Mutating a minibinder against a CsbD-like domain-containing protein

The target was a CsbD-like domain-containing protein from Pseudomonadota.

Target sequence: MKNFAQQQSTHISDEIKGKWKKQVGAAKTTWSKLTEDELIKVEGHQKTLTGLVQERYDIAREDAEKQVKKFFAQNK

Starting binder: SLYDRLVRLLAQVHRDHKIDPDDWYNRQMILLIAKATVENKPKGVLVEVIDKDSKAFARSLVRLIAREAGMNVTVARKDKDGNEVILFSGGPNQ

None of these binders was made or tested, so every structure and effect on binding is a prediction.

Round 1. With K43→Y/G44→T/E48→I, binding was predicted to improve over the starting design. The binder's K43 and G44 had only grazed the target. In a shifted pose, Y43 packed on target I12, while T44 hydrogen-bonded to target S9, lay against H11 and paired backbones with T10 and I12. Replacing binder E48 cost a hydrogen bond to target S13 but removed a negative charge near D14. Better pairing and less repulsion may both have helped. We kept all three mutations, and this design became the reference.

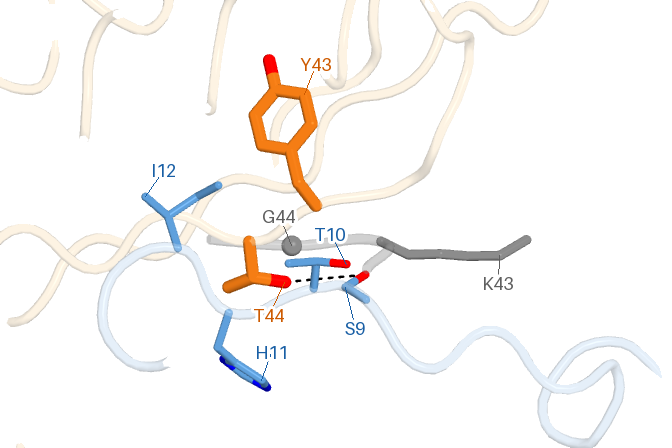
G44→T and K43→Y beside target S9, T10, H11 and I12, with the old binder laid onto the new pose, old side chains gray, new ones orange and target residues blue. Here and below, any dashes link polar atoms that lie close in one sampled model; the text goes by what most predictions agree on, which may be fewer bonds.

Round 2. Outcome of I33→F/P42→L/V45→I: a greatly destabilized complex, by prediction. In the reference, binder P42 made a backbone hydrogen bond with target T10, V45 packed on target I12, and I33 just brushed it. The variant could not be placed with confidence. Larger side chains may have crowded this region, but we could not single out a cause, and the reference stayed.

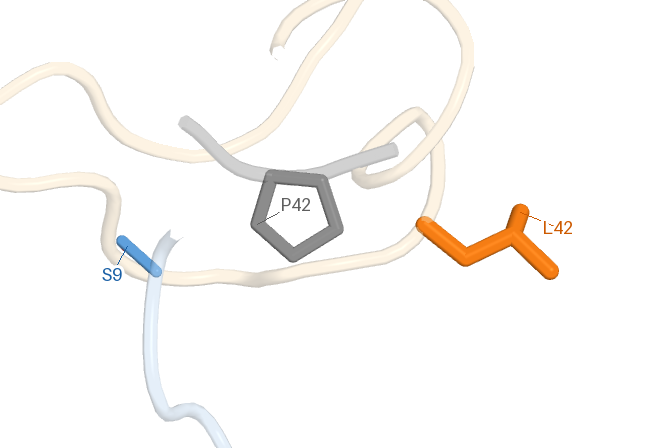
P42→L near target S9, with the variant laid onto the reference pose.

Round 3. Consequence of P42→A/T44→G: weakened binding in the model. Both binder positions had been hydrogen-bonded to the target's backbone, and neither now held a steady contact. The pose moved, and binder Y43 left target I12 as I33 and I48 settled onto it. That new packing apparently did not make up for the lost strand pairing, so we kept neither mutation.

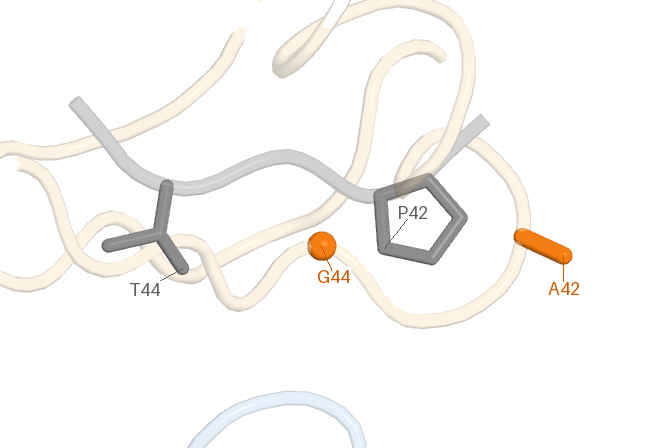
T44→G and P42→A, with the old binder laid onto the new pose and no target residue close enough to draw.

Round 4. With I86→P, predicted binding improved. This position, in the binder's third strand, had no steady target contact before or after. Yet the pairing slid along: binder P42 lost its backbone bond to target T10, and V45 now paired with Q8 and T10 and packed on S9. Proline has no backbone amide hydrogen and may have reshaped the binder's sheet, although the contacts could not tell us how. This became the new reference.

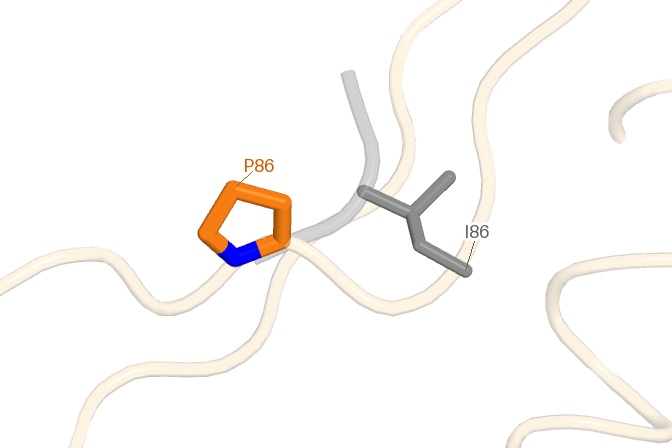
I86→P, with no target residue close enough to draw.

Round 5. Outcome of D23→G: a complex predicted to be far less stable. Binder D23 had rested on target Q46, from the loop just ahead of the second helix. With glycine there, no reliable pose emerged. Aspartate often caps the start of a helix, so it may also have steadied the binder's W24, which lay among target I16, K19, W20 and F72. We retained the aspartate.

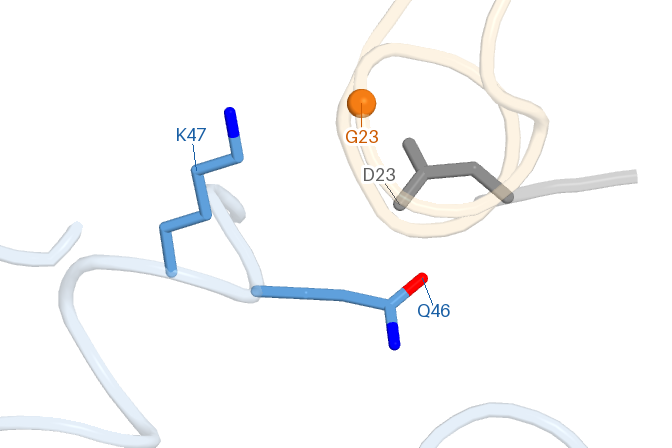
D23→G beside target Q46 and K47, with the variant laid onto the reference pose.

Round 6. Consequence of Y25→P/M29→W/L32→F: sharply weakened binding, as modelled. All three sat on the binder's second helix, where Y25 had covered target I16, G44 and H45, M29 had touched I12, and L32 had reached I12, E15, I16 and K19. The variant had no trustworthy placement. Losing the tyrosine ring or forcing in two bulky aromatics could each have spoiled the fit, and the set was dropped.

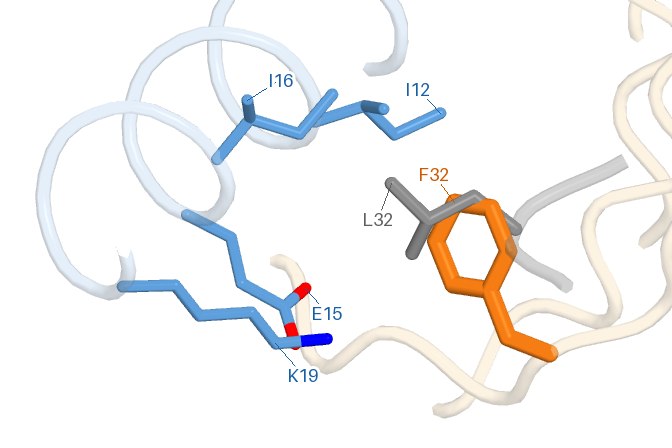
L32→F beside target I12, E15, I16 and K19.

Round 7. With Y25→T/L32→W/Y43→H, binding was expected to weaken greatly. Binder T25 hydrogen-bonded to the backbone of target G44 but gave up the tyrosine's broad packing. Binder W32 lay on target T10, I12 and E15, losing I16 and K19, while position 43 still only skimmed target Q7 and Q8. The lost cover over target I16 was a plausible cause, and the reference stood.

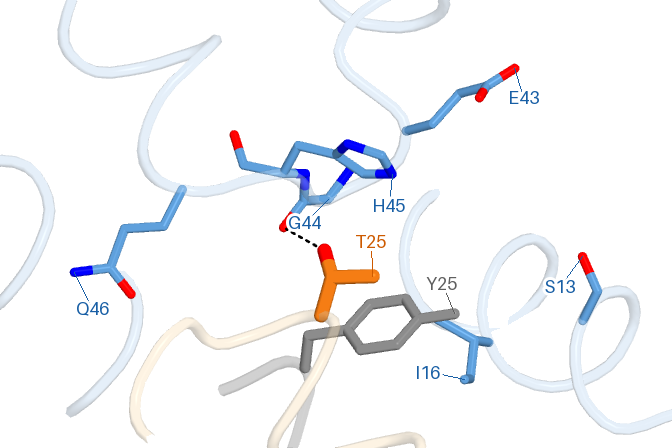
Y25→T among target S13, I16 and E43 through Q46.

Round 8. Outcome of I48→L/S60→A: a stabilized complex in the prediction. In the binder's first strand, I48 had scarcely reached target I12, whereas leucine, branching farther from the backbone, packed on it. Position 60 had no steady target contact either way, though alanine generally suits a helix like the one it sat in. Binder K78 also gained a salt bridge with target E43. We could not divide the credit, and both mutations entered the reference.

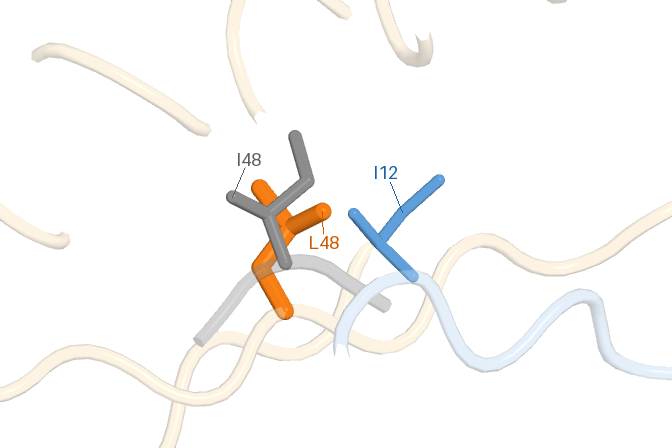
I48→L beside target I12.

Round 9. Consequence of L32→F/D51→Q/E84→K: much weaker computed binding. Binder L32 had packed on target I12, E15 and K19, D51 had leaned on target H45, and E84 had grazed target H11. No dependable pose was found. An aromatic at 32 had again accompanied a large loss, but the two charge changes could also have been responsible. Nothing was carried forward.

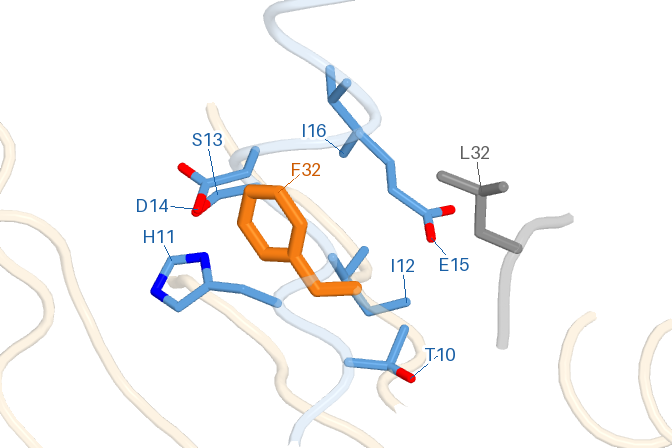
L32→F along target T10 through I16, with the variant laid onto the reference pose.

Round 10. With Y25→F/T44→R, predicted binding fell steeply. Binder F25 still covered target I16, G44 and H45, and R44 was as marginal as the threonine had become, just brushing target Q8. Elsewhere, binder L32 lost target K19, and the salt bridge from binder K78 to target E43 disappeared. Contacts at the mutated sites explained little of the drop, and we stayed with the reference.

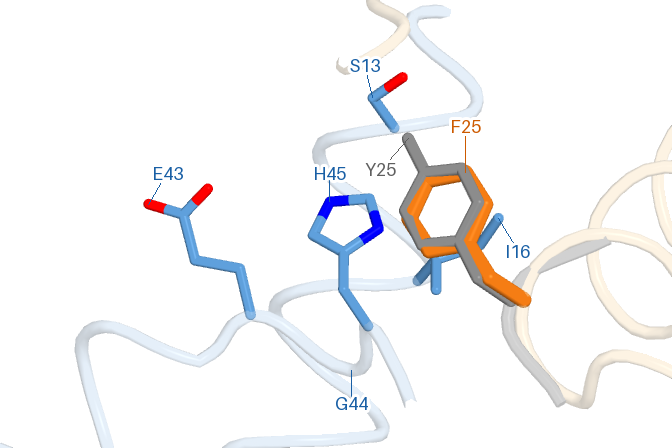
Y25→F among target S13, I16, E43, G44 and H45.

Round 11. Outcome of Y25→F alone: a severely destabilized complex, by prediction. Removing just the hydroxyl from the binder's ring over target I16, G44 and H45 left the pose uncertain. This suggested that the hydroxyl mattered, and that this mutation could have accounted for the previous round's loss. The tyrosine had shown no hydrogen bond to the target, so the reason remained unclear. Y25 stayed.

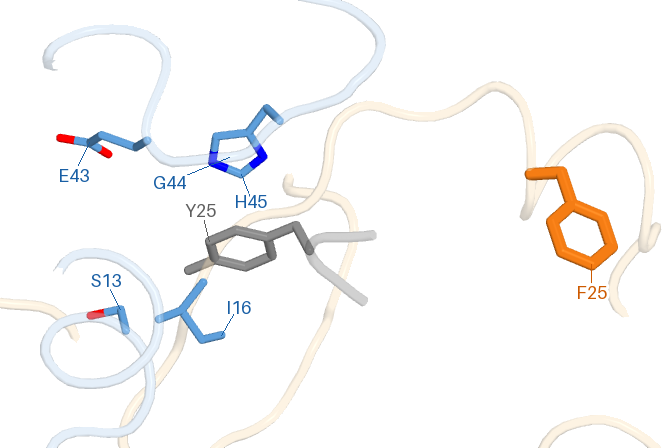
Y25→F near target S13, I16, E43, G44 and H45, with the variant laid onto the reference pose.

Round 12. Consequence of D23→I/L48→A: greatly weakened binding in the model. Binder D23 had packed on target Q46 and L48 on target I12, and the variant could not be confidently positioned. Isoleucine, like glycine, lacks aspartate's helix-capping side chain, and alanine was probably too short to replace the leucine. Either might have sufficed, and we kept neither.

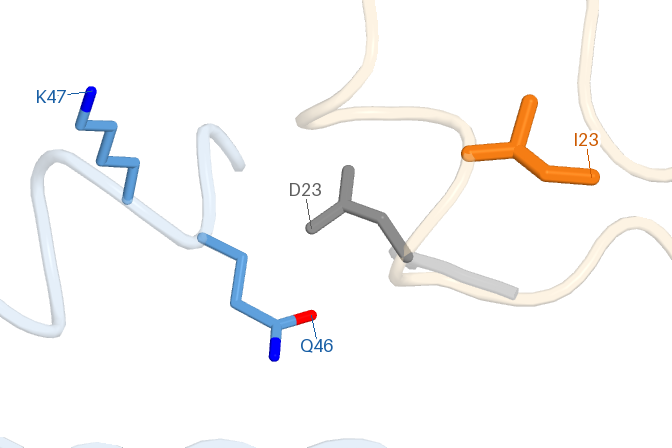
D23→I beside target Q46 and K47.

Round 13. With K41→F/V45→T, binding was predicted to weaken. Binder position 41 made no steady contact in either form. Binder V45 had packed on target Q7 and S9 and paired backbones with Q8 and T10, but threonine kept only Q7. As the pose shifted, binder V47 lost its backbone bond to target I12. Threonine has nearly valine's shape, so its polarity may have unsettled the strand, though F41 could have contributed. The reference was unchanged.

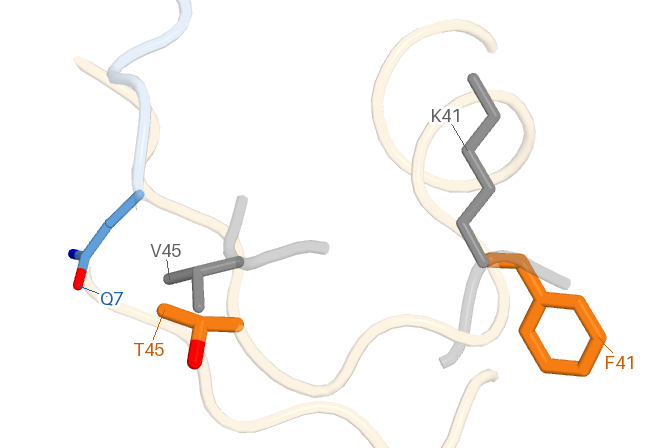
V45→T and K41→F, with target Q7 drawn and the old binder laid onto the new pose.

Round 14. Outcome of L32→E/Y43→I/T44→A: a much less stable modelled complex. Binder E32 gained a salt bridge with target K19 but put a negative charge beside E15. Binder position 43 traded its hold on target K2 and Q8 for packing on I12. The strand slipped, with binder A44 pairing with target T10 and I12 while V45 lost its backbone bonds. The repulsion and the slip may have outweighed the salt bridge, and we set the variant aside.

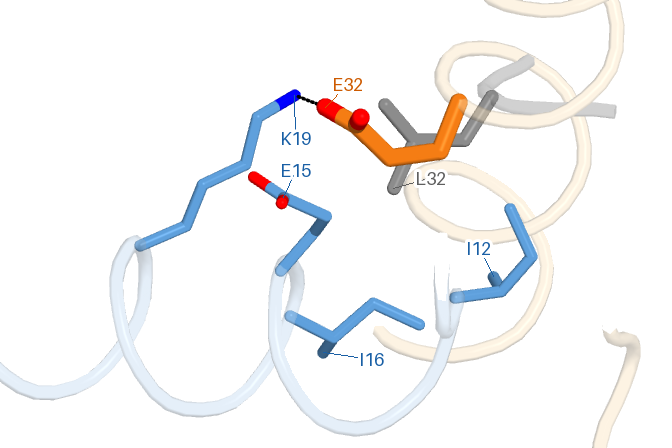
L32→E beside target I12, E15, I16 and K19.

Round 15. Consequence of Q28→G/L46→W: far weaker expected binding. Binder Q28 had packed on target I16 and K19, and L46 on target T10. The variant offered no convincing pose to inspect. Glycine removes a side chain and tends to loosen a helix, while tryptophan may have been too large for the strand. Neither was adopted.

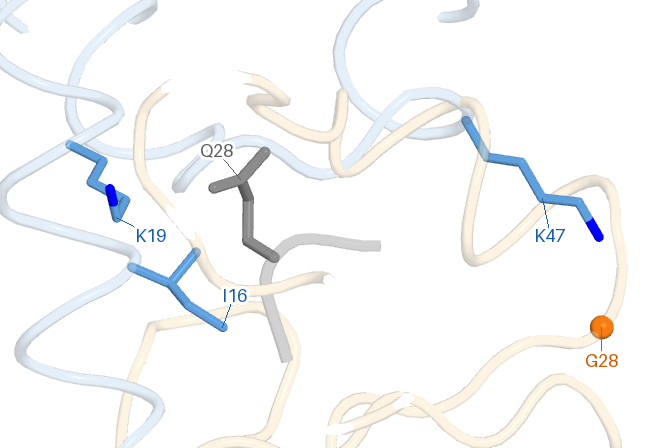
Q28→G near target I16, K19 and K47, with the variant laid onto the reference pose.

Round 16. With Y25→P/L32→S/V45→A, computed binding dropped sharply. Binder P25 kept target G44 and H45 but lost I16, and S32 exchanged the leucine's packing for a hydrogen bond to target K19. Binder A45 preserved the backbone pairing without packing on target Q7 or S9. Binder W24 also lost its backbone bond to target Q46. The smaller side chains probably buried too little surface, and the reference held.

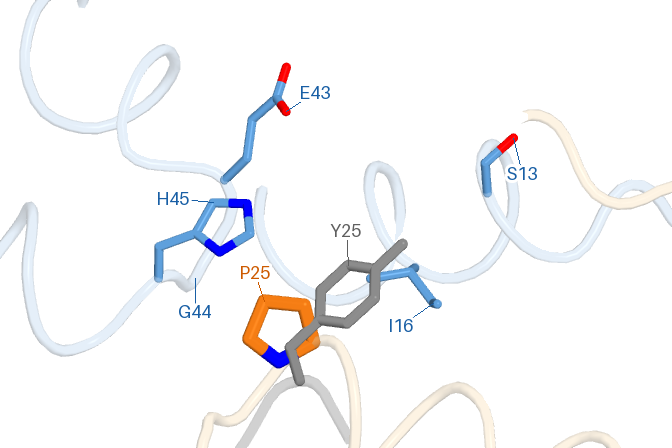
Y25→P among target S13, I16, E43, G44 and H45.

Round 17. Outcome of D22→S/V45→I/L48→D: a strongly destabilized complex, as predicted by the model. Binder position 22 lost only a glancing contact with target Q46. Binder I45, however, gave up the valine's pairing with target Q8 and T10, and D48 left target I12. The strand slid, with binder T44 taking target T10 from V47. Replacing a nonpolar contact with a charge may have encouraged the slip, and we kept the reference.

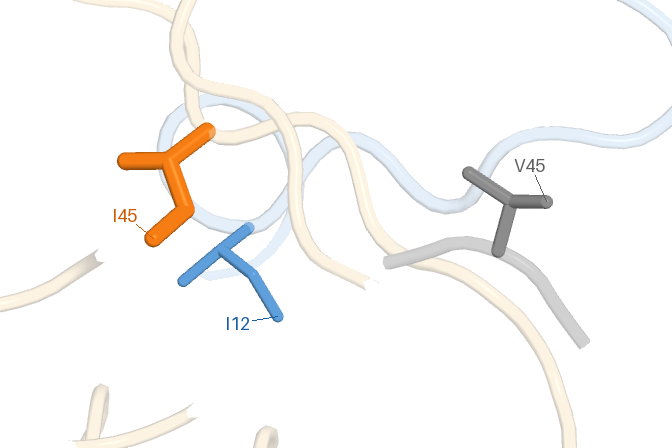
V45→I near target I12, with the old binder laid onto the new pose.

The best design overall was the one from round 8, carrying K43→Y/G44→T/E48→L/S60→A/I86→P. It was predicted to bind far better than the start, with a confidently modelled interface.

Final binder: SLYDRLVRLLAQVHRDHKIDPDDWYNRQMILLIAKATVENKPYTVLVLVIDKDSKAFARALVRLIAREAGMNVTVARKDKDGNEVPLFSGGPNQ

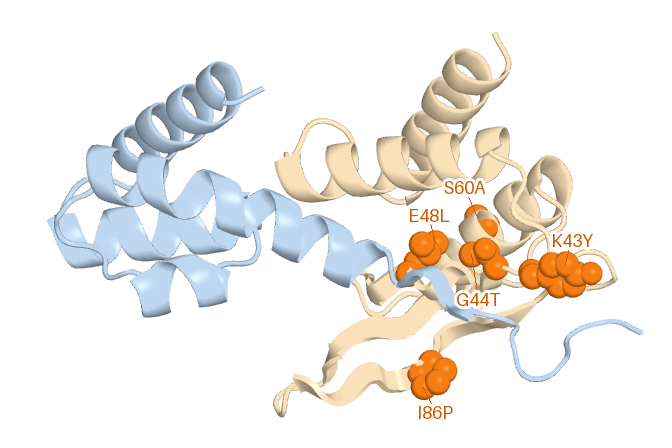
The whole final complex, with the target pale blue, the binder pale orange and the side chains that differ from the start as orange spheres.

So what did this target want? The predictions favored a binder helix covering the patch around target I12, I16, K19 and W20. That meant a large aromatic at binder W24, tyrosine specifically at 25, and Q28, M29 and L32 packing along the helix, with aspartate at 23 just ahead of it. W24 itself was never varied, and the strongest evidence came from D23 and Y25, each mutated alone.

They also favored a binder strand paired with target Q8 through I12, using the backbones of Y43, V45 and V47. Valine at 45 and a nonpolar leucine at 48 suited this strand, and proline at 86 helped indirectly. At the rim, binder D51 rested on target H45 and K78 formed a salt bridge with target E43, although it also lay near the like-charged K17.

The predictions argued against replacing binder D23 or Y25. More tentatively, since these mutations came in groups, they disfavored aromatic or polar residues at 32, substitutes for valine at 45, and small or acidic residues at 48. Above all, they did not favor giving up packing on the target for an isolated hydrogen bond or salt bridge.